# Designing a minibinder against an Empedobacter brevis DUF4384 protein

The target is a DUF4384 domain-containing protein from Empedobacter brevis.

Target sequence: MKKFIINSAIFLGNLAAFGQTADTIHLAEINMKPFEKNKMFIENKGRLSQVRVHSASSIATSVLLKKDVLLRGIEFYFGSTDVQLCDEFVSRLLIFDENFLRIIPDNDIYYTIDASLGQKKIFNVEPYNLKLEKNKRYYIGLRFEPSKHCKQFIFQAVNHKNMKTIIDTYISTSTPQNTYNDVGIRYKLYYK

Starting binder sequence: DDIVFFIFIPIEYLTIFELEEGDIKIKIVKKGDLIIVTLRDGSEVTLDLNDAKGGPQKAIAKDDKFTYTMTWSLKSVSVVIKR

Predicted starting complex, target first:
């Protein structure tokens, strides 16, 4: 009797906590249709290299647009050599304006990246209805959460003049400390 | 001139980092308040976290193939490797 009652209370408490936490993972992200690539994209070009970060880091690269766009998707590339990426790691998509203010809603959405399916990932951002302005600088990137078996992450990167990349534990202030010039994480931005 | 590798490690996750890939060989080890960077020729650069209490610090080293720019603060260490 007492043993059974104690177990039921523990189980119900865990279920309630799980249910509340699960609401922060928006079901609309799970039900989104597959992303359809198109020929309307912007990419940074340059000599290829790598950015290797240890876990629990944020990295974001500047983007300067030549026209107003409605952003559809962001594609990043991981690993460029025989060095194997972690099979799977958890990340958050980062999009900042030129003042380092997040322009994705305040909810934290976690994406699992399965590096075993390929060394790239497309983040569908159509649900956010992001209108990015001509001649305004934005920053795009990822924050990585620690995992059991993943101690480091590899981005493909490009070397090009006027690229600007921020790498820090958190990118949350108007005056980031770790800014690096002439290197950017390799990206492709799909728009309409 | 070209960045071949860029390494970034938060201090709280740094114990031992090793990388050997092609001509790139580097080891980064935290020993108390010291970060010991071993370059591909076996030479060592010591980065003292106590020196970074007032803000980020920088050191530059070279070998026959690469230039290493090492930046550290109380929160992180980075190494930019250029050919």
């Amino acid at each position: 009797m007492k043993k059974f009652i104690i177990n039921s209370a523990i189980f119900l408490g865990n279920l309630a906590a799980f249910g509340q936490t699960a609401d922060t993972i928006h079901l609309a992200e799970i039900n989104m249709k597959p992303f359809e690539k198109n020929k309307m994209f912007i990419e940074n070009k340059g000599r290829l290299s790598q950015v290797r970060v240890h876990s629990a880091s944020s990295i974001a690269t500047s983007v300067l647009l030549k026209k107003d766009v409605l952003l559809r998707g962001i594609e990043f590339y991981f690993g460029s050599t025989d060095v194997q990426l972690c099979d799977e790691f958890v990340s958050r998509l980062l999009i900042f304006d030129e003042n380092f203010l997040r322009i994705i809603p305040d909810n934290d959405i976690y994406y699992t990246i399965d590096a075993s399916l390929g060394q790239k990932k497309i983040f569908n951002v159509e649900p956010y209805n992001l209108k990015l302005e001509k001649n305004k600088r934005y920053y795009i990137g990822l924050r990585f959460e620690p995992s059991k078996h993943c101690k480091q992450f590899i981005f493909q990167a490009v070397n090009h003049k006027n690229m600007k990349t921020i790498i820090d534990t958190y990118i949350s202030t108007s005056t980031p400390q770790n800014t690096y010039n002439d290197v950017g994480i390799r990206y492709k931005l799909y728009y309409k | 001139d070209d960045i071949v590798f860029f390494i970034f490690i938060p201090i709280e996750y740094l114990t031992i980092f090793e990388l050997e890939e092609g001509d790139i060989k580097i080891k980064i080890v935290k020993k108390g308040d010291l970060i010991i960077v071993t370059l591909r020729d076996g030479s060592e650069v010591t980065l003292d976290l106590n020196d970074a209490k007032g803000g980020p610090q920088k050191a530059i080293a070279k070998d026959d193939k690469f230039t290493y720019t090492m930046t550290w603060s109380l929160k992180s260490v980075s190494v930019v490797i250029k050919r």

All structures and binding effects described here are computed predictions, and none is an experimental measurement.

## The first strand and its flanks

The first variant changes binder isoleucine 3 to arginine and phenylalanine 8 to alanine. Next to the starting design, which is the incumbent (the best design so far), it is predicted to bind far worse.

In the incumbent, Ile3 lies in the opening loop, hydrogen bonding through its backbone to target Ser49 and Asn159 and resting against target Val183. Phe8, in the first strand, pairs its backbone with target Arg52 and His54 while its ring meets target Ser57, Ile167 and Asp168. The variant cannot be placed reliably. Lost hydrophobic packing is a plausible cause, but either edit could be responsible.

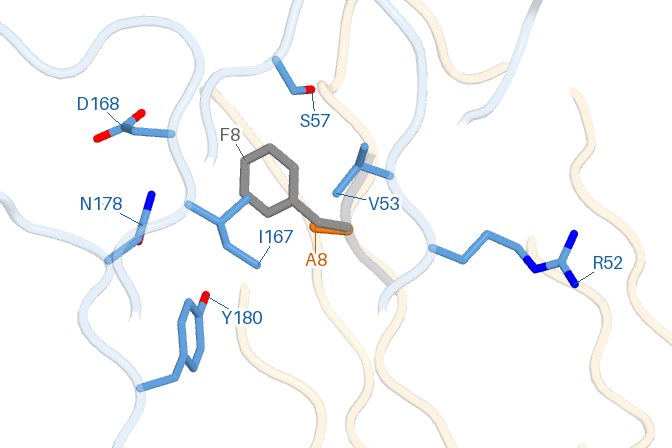
Phenylalanine 8 to alanine, overlaid on the incumbent's pose, with the old side chain gray, the new one orange and target residues including Ser57, Ile167 and Asp168 blue. In every panel, a dashed line is a polar contact in that particular model; the text goes by what most predictions agree on, which may be fewer bonds.

With binder phenylalanine 17 changed to aspartate and serine 76 to glutamine, predicted binding improves. On the second strand, Phe17 lies against target Arg52 and Gln152, whereas Asp17 offers the arginine an opposite charge and forms a salt bridge. Binder Glu21 gives up its own bridge to that arginine, and binder Val4 and Glu18 gain backbone hydrogen bonds to target Ser49 and Arg52, respectively.

Position 76, on the binder's eighth strand, only grazes the target with either side chain. Aspartate is therefore the likelier contributor, though this pair cannot establish it. Both edits enter the incumbent.

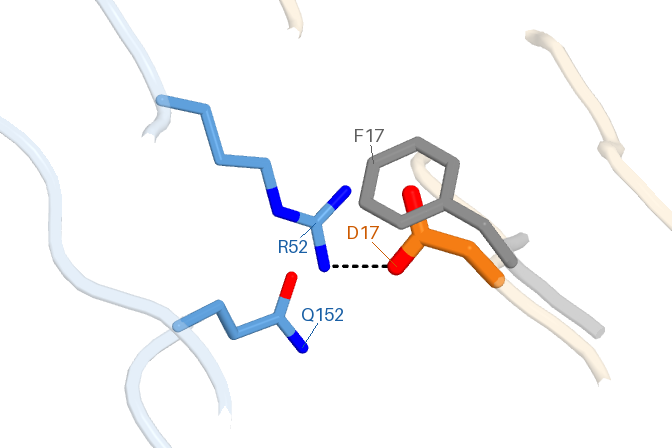
Phenylalanine 17 to aspartate, beside target Arg52 and Gln152.

Binder isoleucine 3 to lysine, with glutamine 76 back to serine: a far worse binder in the prediction. No dependable pose emerges, so the new contacts are unknown. Gln76 merely brushes target Asp168, Thr169 and Asn178, so suspicion falls on the lysine, which brings a charge where Ile3 meets the nonpolar target Val183.

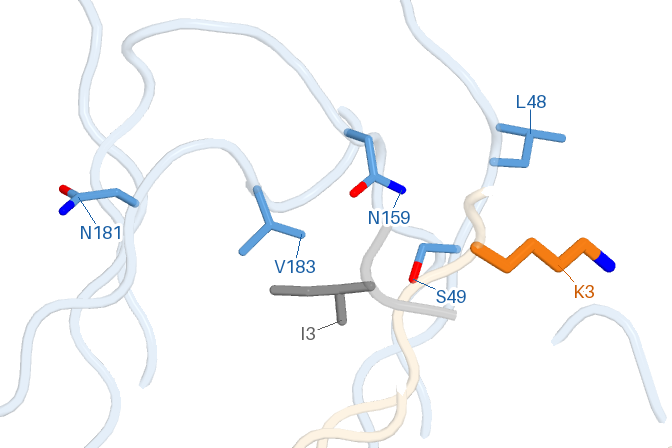
Isoleucine 3 to lysine, overlaid on the incumbent's pose near target Ser49, Asn159 and Val183.

Following the return of binder aspartate 17 to phenylalanine, the design is expected to bind far less tightly than the incumbent. The edit removes the charge that pairs with target Arg52, and the binder's placement becomes uncertain. Because nothing else changes, this comparison isolates the value of Asp17, most likely through that salt bridge. Aspartate stays.

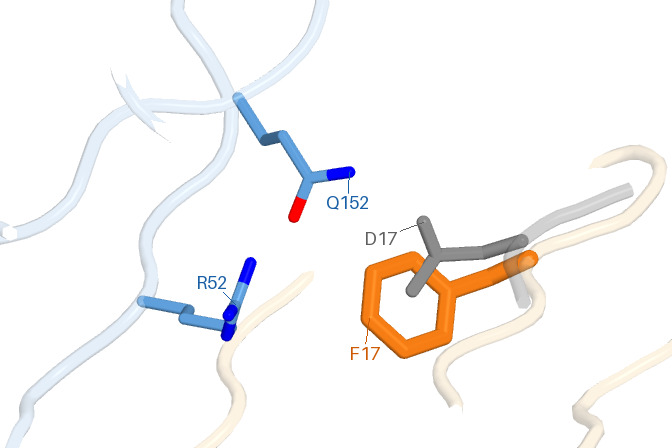
Aspartate 17 to phenylalanine, beside target Arg52 and Gln152.

The next variant takes binder valine 4 to serine and phenylalanine 8 to asparagine; predicted affinity decreases relative to the incumbent. Ser4, early in the first strand, loses the backbone hydrogen bond that Val4 makes to target Ser49. Asn8 keeps the backbone pairing and still touches target Ile167, but no longer covers target Ser57 and Asp168. A small polar amide seems a poor substitute for the ring, although the effects of the two edits cannot be separated.

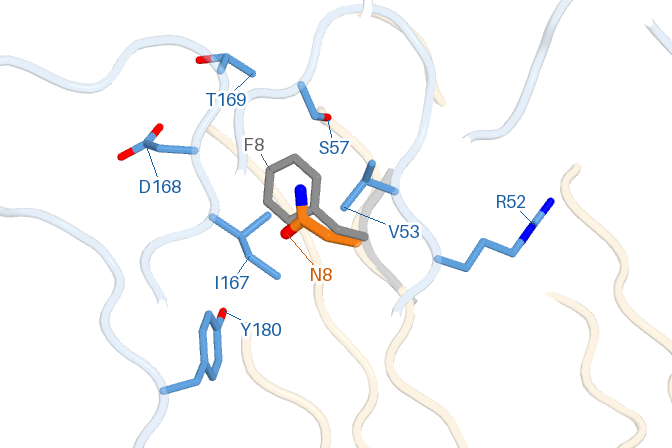
Phenylalanine 8 to asparagine, among target Arg52, Ser57, Ile167 and Asp168.

Next to the incumbent, a variant changing binder aspartate 2 to tyrosine and valine 4 to serine is predicted to bind worse. Asp2, in the opening loop, forms a salt bridge with target Arg47 and touches target Asn159. Neutral tyrosine cannot replace that charge pair, and serine favors a strand less than valine does. Either could matter, and there is no trustworthy pose to distinguish them.

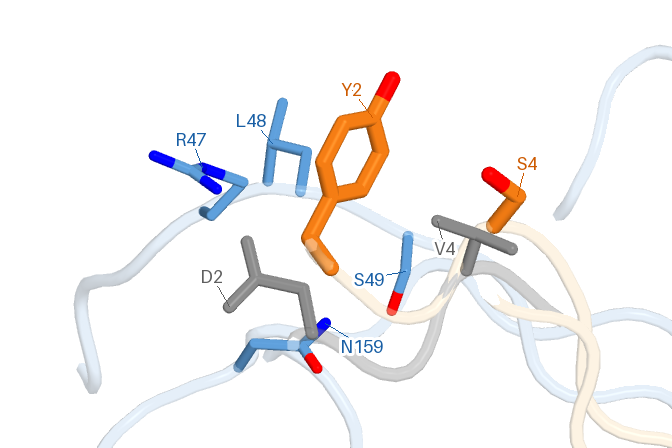
Aspartate 2 to tyrosine and valine 4 to serine, near target Arg47, Ser49 and Asn159.

With binder isoleucine 3 changed to serine and valine 4 to threonine, modelled binding weakens sharply. Both original residues hydrogen bond to target Ser49 through their backbones, while the variant has no reliable placement. Threonine preserves valine's branched shape, but serine removes most of the hydrocarbon that meets target Val183. This suggests that position 3 needs a hydrophobic side chain, without isolating it.

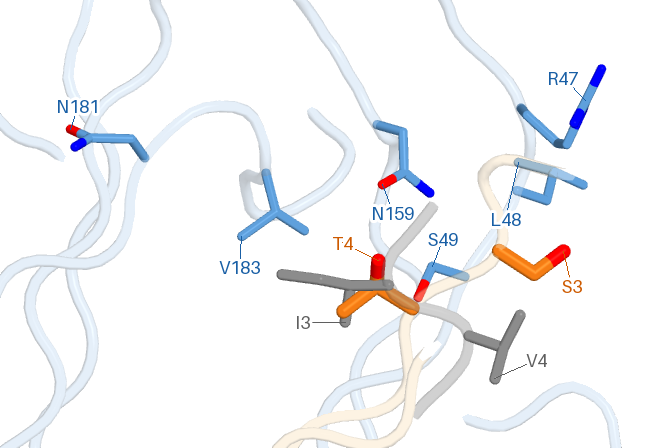
Isoleucine 3 to serine and valine 4 to threonine, overlaid on the incumbent's pose near target Ser49, Asn159 and Val183.

Binder proline 10 to serine: a much weaker predicted binder. Pro10 sits at the far end of the first strand against target His54, and the serine variant cannot be positioned with confidence. Proline supplies a small nonpolar surface and restricts the backbone, so serine may sacrifice both the contact and the local shape. The incumbent keeps Pro10.

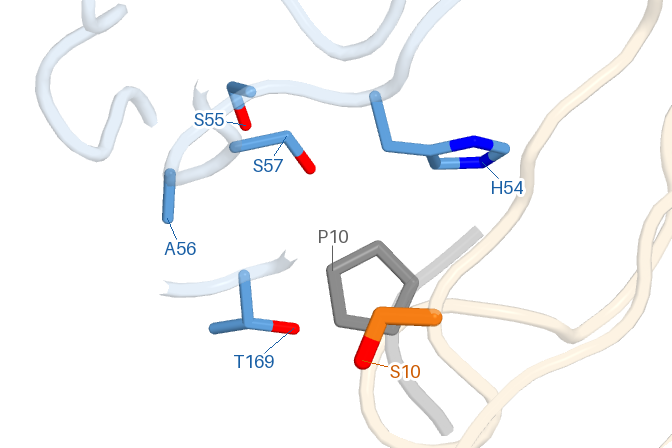
Proline 10 to serine, near target His54, Ala56 and Thr169.

## The hydrophobic patch and its polar neighbors

Following the edit of binder leucine's future site, phenylalanine 6 to leucine, the design is expected to bind far more tightly than the incumbent. Either residue, in the middle of the first strand, pairs its backbone with target Gln50 and Arg52 and nestles against target Val51, Ile167 and Tyr180. Nearby, binder Ser78 gains packing against target Tyr180.

Such similar contacts do not explain so large a gain. One inference is that the smaller, more flexible leucine fits this hydrophobic patch with less crowding. Leu6 is carried forward.

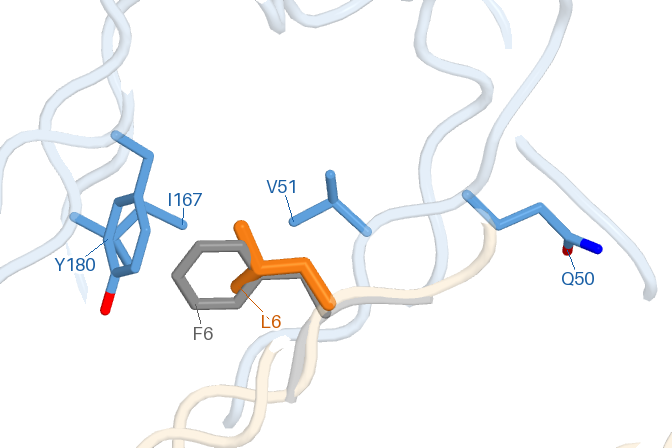
Phenylalanine 6 to leucine, among target Gln50, Val51, Ile167 and Tyr180.

Another variant takes binder glutamate 21 to glutamine and glutamine 76 to serine; computed affinity increases relative to the incumbent. On the second strand, Gln21 keeps the hydrogen bond that Glu21 makes to target Gln50. Ser76 only skims target Asn178, to which Gln76 hydrogen bonds in the incumbent.

The contacts offer no clear reason for the gain. With binder Asp17 already paired to target Arg52, a neutral amide at position 21 may keep a useful bond while shedding an unneeded charge. Both edits are retained, and neither can be credited alone.

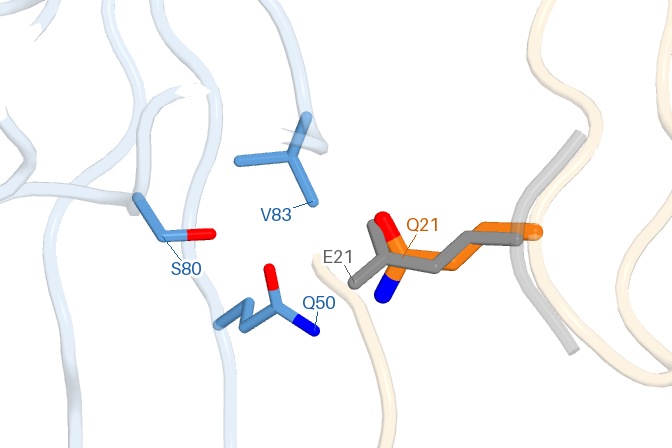
Glutamate 21 to glutamine, near target Gln50, Ser80 and Val83.

Next to this incumbent, the variant changing binder phenylalanine 5 to glutamate and leucine 6 to phenylalanine is predicted to bind far worse. Phe5, on the first strand, lies across target Gln50 and Arg52. Glu5 loses the glutamine contact and forms a salt bridge with the arginine, but binder Asp17 loses its own, so the new bridge merely replaces an existing one. Phe6 keeps leucine's partners while returning bulk to the patch. Both edits may contribute.

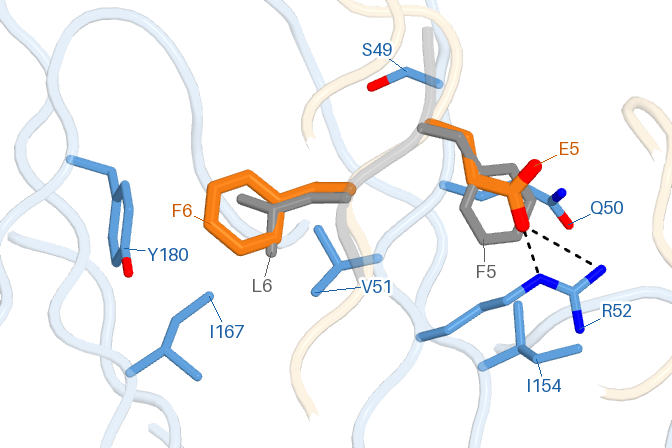
Phenylalanine 5 to glutamate and leucine 6 to phenylalanine, with target Gln50, Val51, Arg52, Ile167 and Tyr180.

With binder leucine 6 changed to phenylalanine alone, predicted binding weakens greatly. The backbone pairing and hydrophobic partners persist, although binder Val80 loses contact with target Tyr180. This supports the preference for leucine, perhaps because the ring hinders close packing around that tyrosine. It also means that the previous variant's loss cannot be pinned on Glu5.

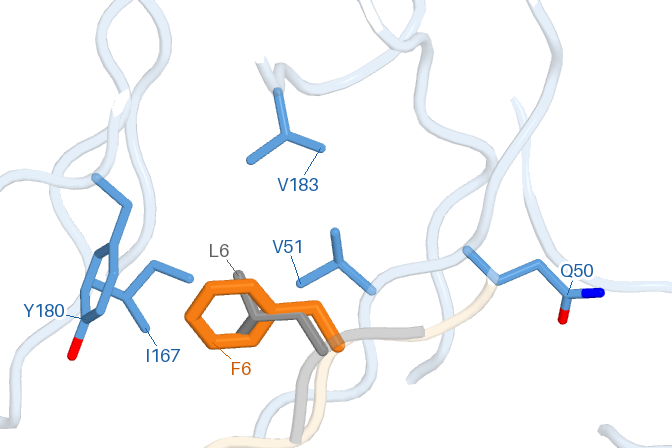
Leucine 6 to phenylalanine, among target Val51, Ile167, Tyr180 and Val183.

Binder leucine 6 to tryptophan, with glutamine 21 to serine: a far worse binder as modelled. Trp6 retains leucine's contacts, reaches target Thr165 and Val183, and adds a hydrogen bond to the backbone of target Gln50. The short Ser21 loses the bond that Gln21 makes to that same residue. The result fits a size limit at position 6, though the serine may share the blame. Touching more of the target does not guarantee a better fit.

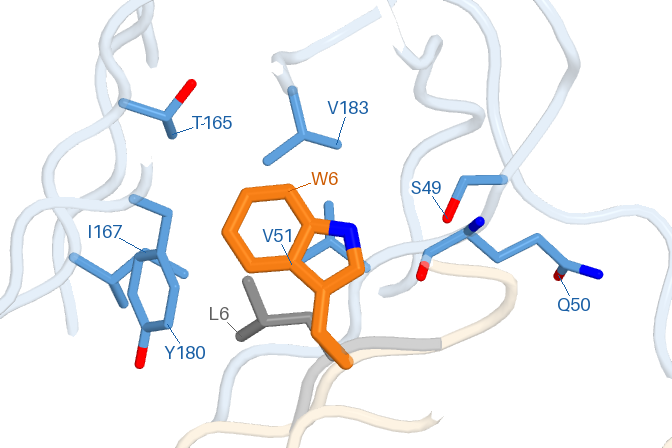
Leucine 6 to tryptophan, among target Gln50, Val51, Thr165, Ile167, Tyr180 and Val183.

## Around target Ile167 and Tyr180

Following the edits of binder isoleucine 3 to tryptophan and phenylalanine 8 to tryptophan, the design is expected to bind far less tightly than the incumbent. Trp3 lies against target Asn159, Tyr180 and Val183 but lacks isoleucine's backbone hydrogen bonds. Trp8 extends to target Thr169 and Tyr180 but loses the backbone pairing with target His54, which binder Ile9 also stops touching.

A new salt bridge from binder Lys75 to target Asp168 does not make up the difference. One or both large rings may be prying the binder's backbone away from the target.

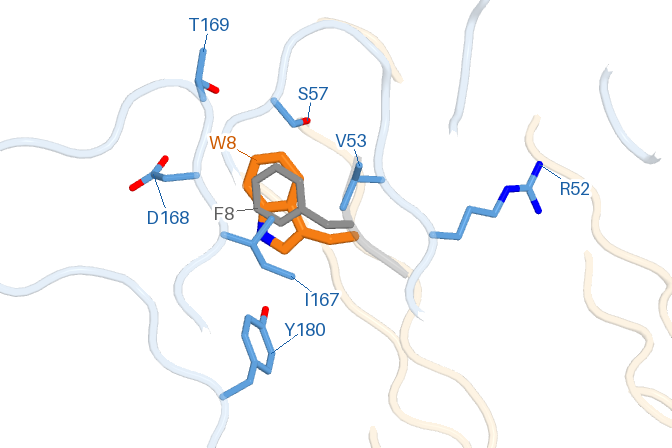
Phenylalanine 8 to tryptophan, among target Ser57, Ile167, Asp168, Thr169 and Tyr180.

A further variant takes binder phenylalanine 8 to leucine; predicted affinity falls far below the incumbent's. Leu8 keeps the backbone pairing and touches target Ile167 and Asn178, but leaves target Ser57 and Asp168. The effects spread: binder Leu6 loses target Ile167, binder Val4 its bond to target Ser49, and binder Asp17 its salt bridge.

This single edit isolates the value of Phe8, whose flat ring probably helps seat the whole strand. The same substitution that helps at position 6 is costly two residues away.

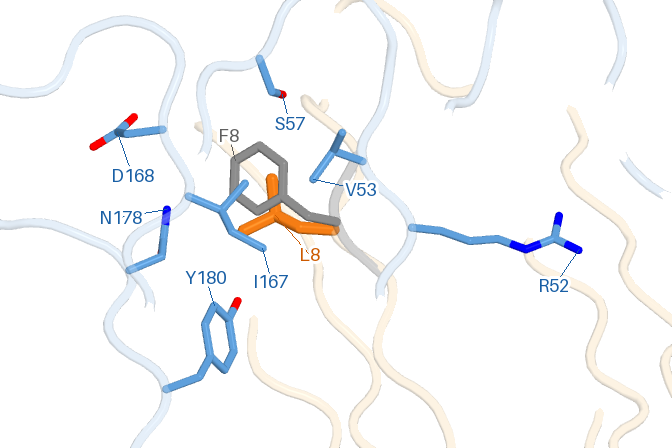
Phenylalanine 8 to leucine, among target Ser57, Ile167, Asp168 and Asn178.

Next to the incumbent, the variant changing binder serine 78 to isoleucine is predicted to bind worse. Ser78, on the eighth strand, both touches and hydrogen bonds to target Tyr180. Isoleucine rests against target Asn178 and Tyr180 but has no hydroxyl for that bond, and binder Asp17 also loses a hydrogen bond to target Gln152. The added nonpolar surface apparently fails to repay the polar contacts, and serine stays.

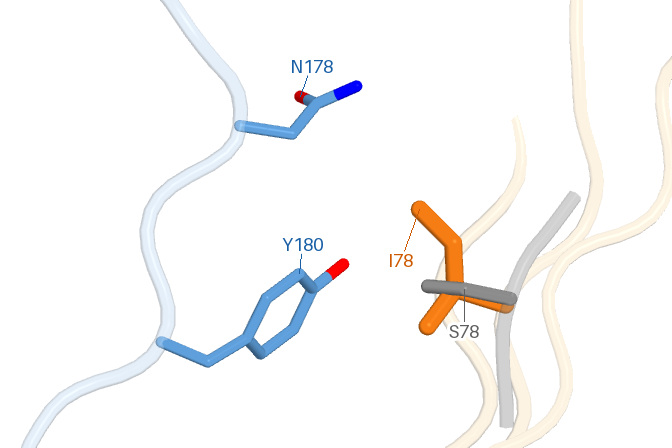
Serine 78 to isoleucine, beside target Asn178 and Tyr180.

## The whole interface

The best design overall is the last incumbent, which is predicted to bind far better than the start. It carries phenylalanine 6 to leucine, phenylalanine 17 to aspartate and glutamate 21 to glutamine, with position 76 back at its original serine.

Final binder sequence: DDIVFLIFIPIEYLTIDELEQGDIKIKIVKKGDLIIVTLRDGSEVTLDLNDAKGGPQKAIAKDDKFTYTMTWSLKSVSVVIKR

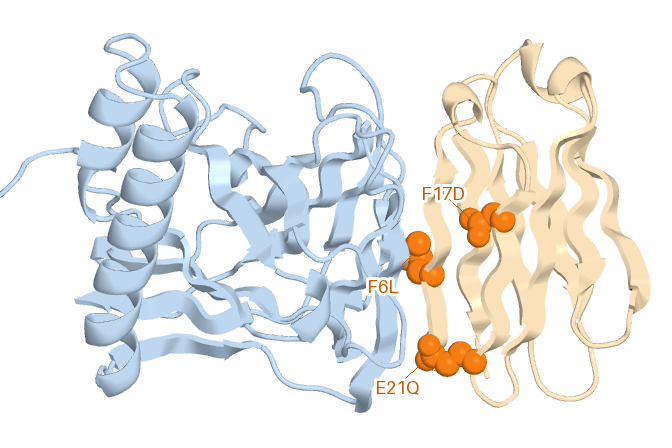
The final complex, with the target pale blue, the binder pale orange and the side chains that differ from the start shown as orange spheres.

The predictions favor a binder whose first strand pairs with the backbone of target Gln50, Arg52 and His54 and carries hydrophobic side chains of closely matched size. Single edits support leucine at binder position 6, against target Val51, Ile167 and Tyr180, and phenylalanine at position 8, against target Ser57, Ile167 and Asp168. They also support proline at position 10 beside target His54, aspartate at 17 for target Arg52, and serine's small hydroxyl at 78 for target Tyr180.

Paired edits give less certain support to an acid at binder position 2 for target Arg47, branched hydrophobic residues at 3 and 4, and a neutral amide at 21 for target Gln50.

The predictions disfavor aromatic bulk at binder positions 6 and 17, leucine at 8, serine at 10 and isoleucine at 78. More tentatively, they argue against charged, small polar or very large residues at position 3, and against much smaller or larger ones at 8. Extra side-chain contacts are a poor trade when they cost the backbone pairing.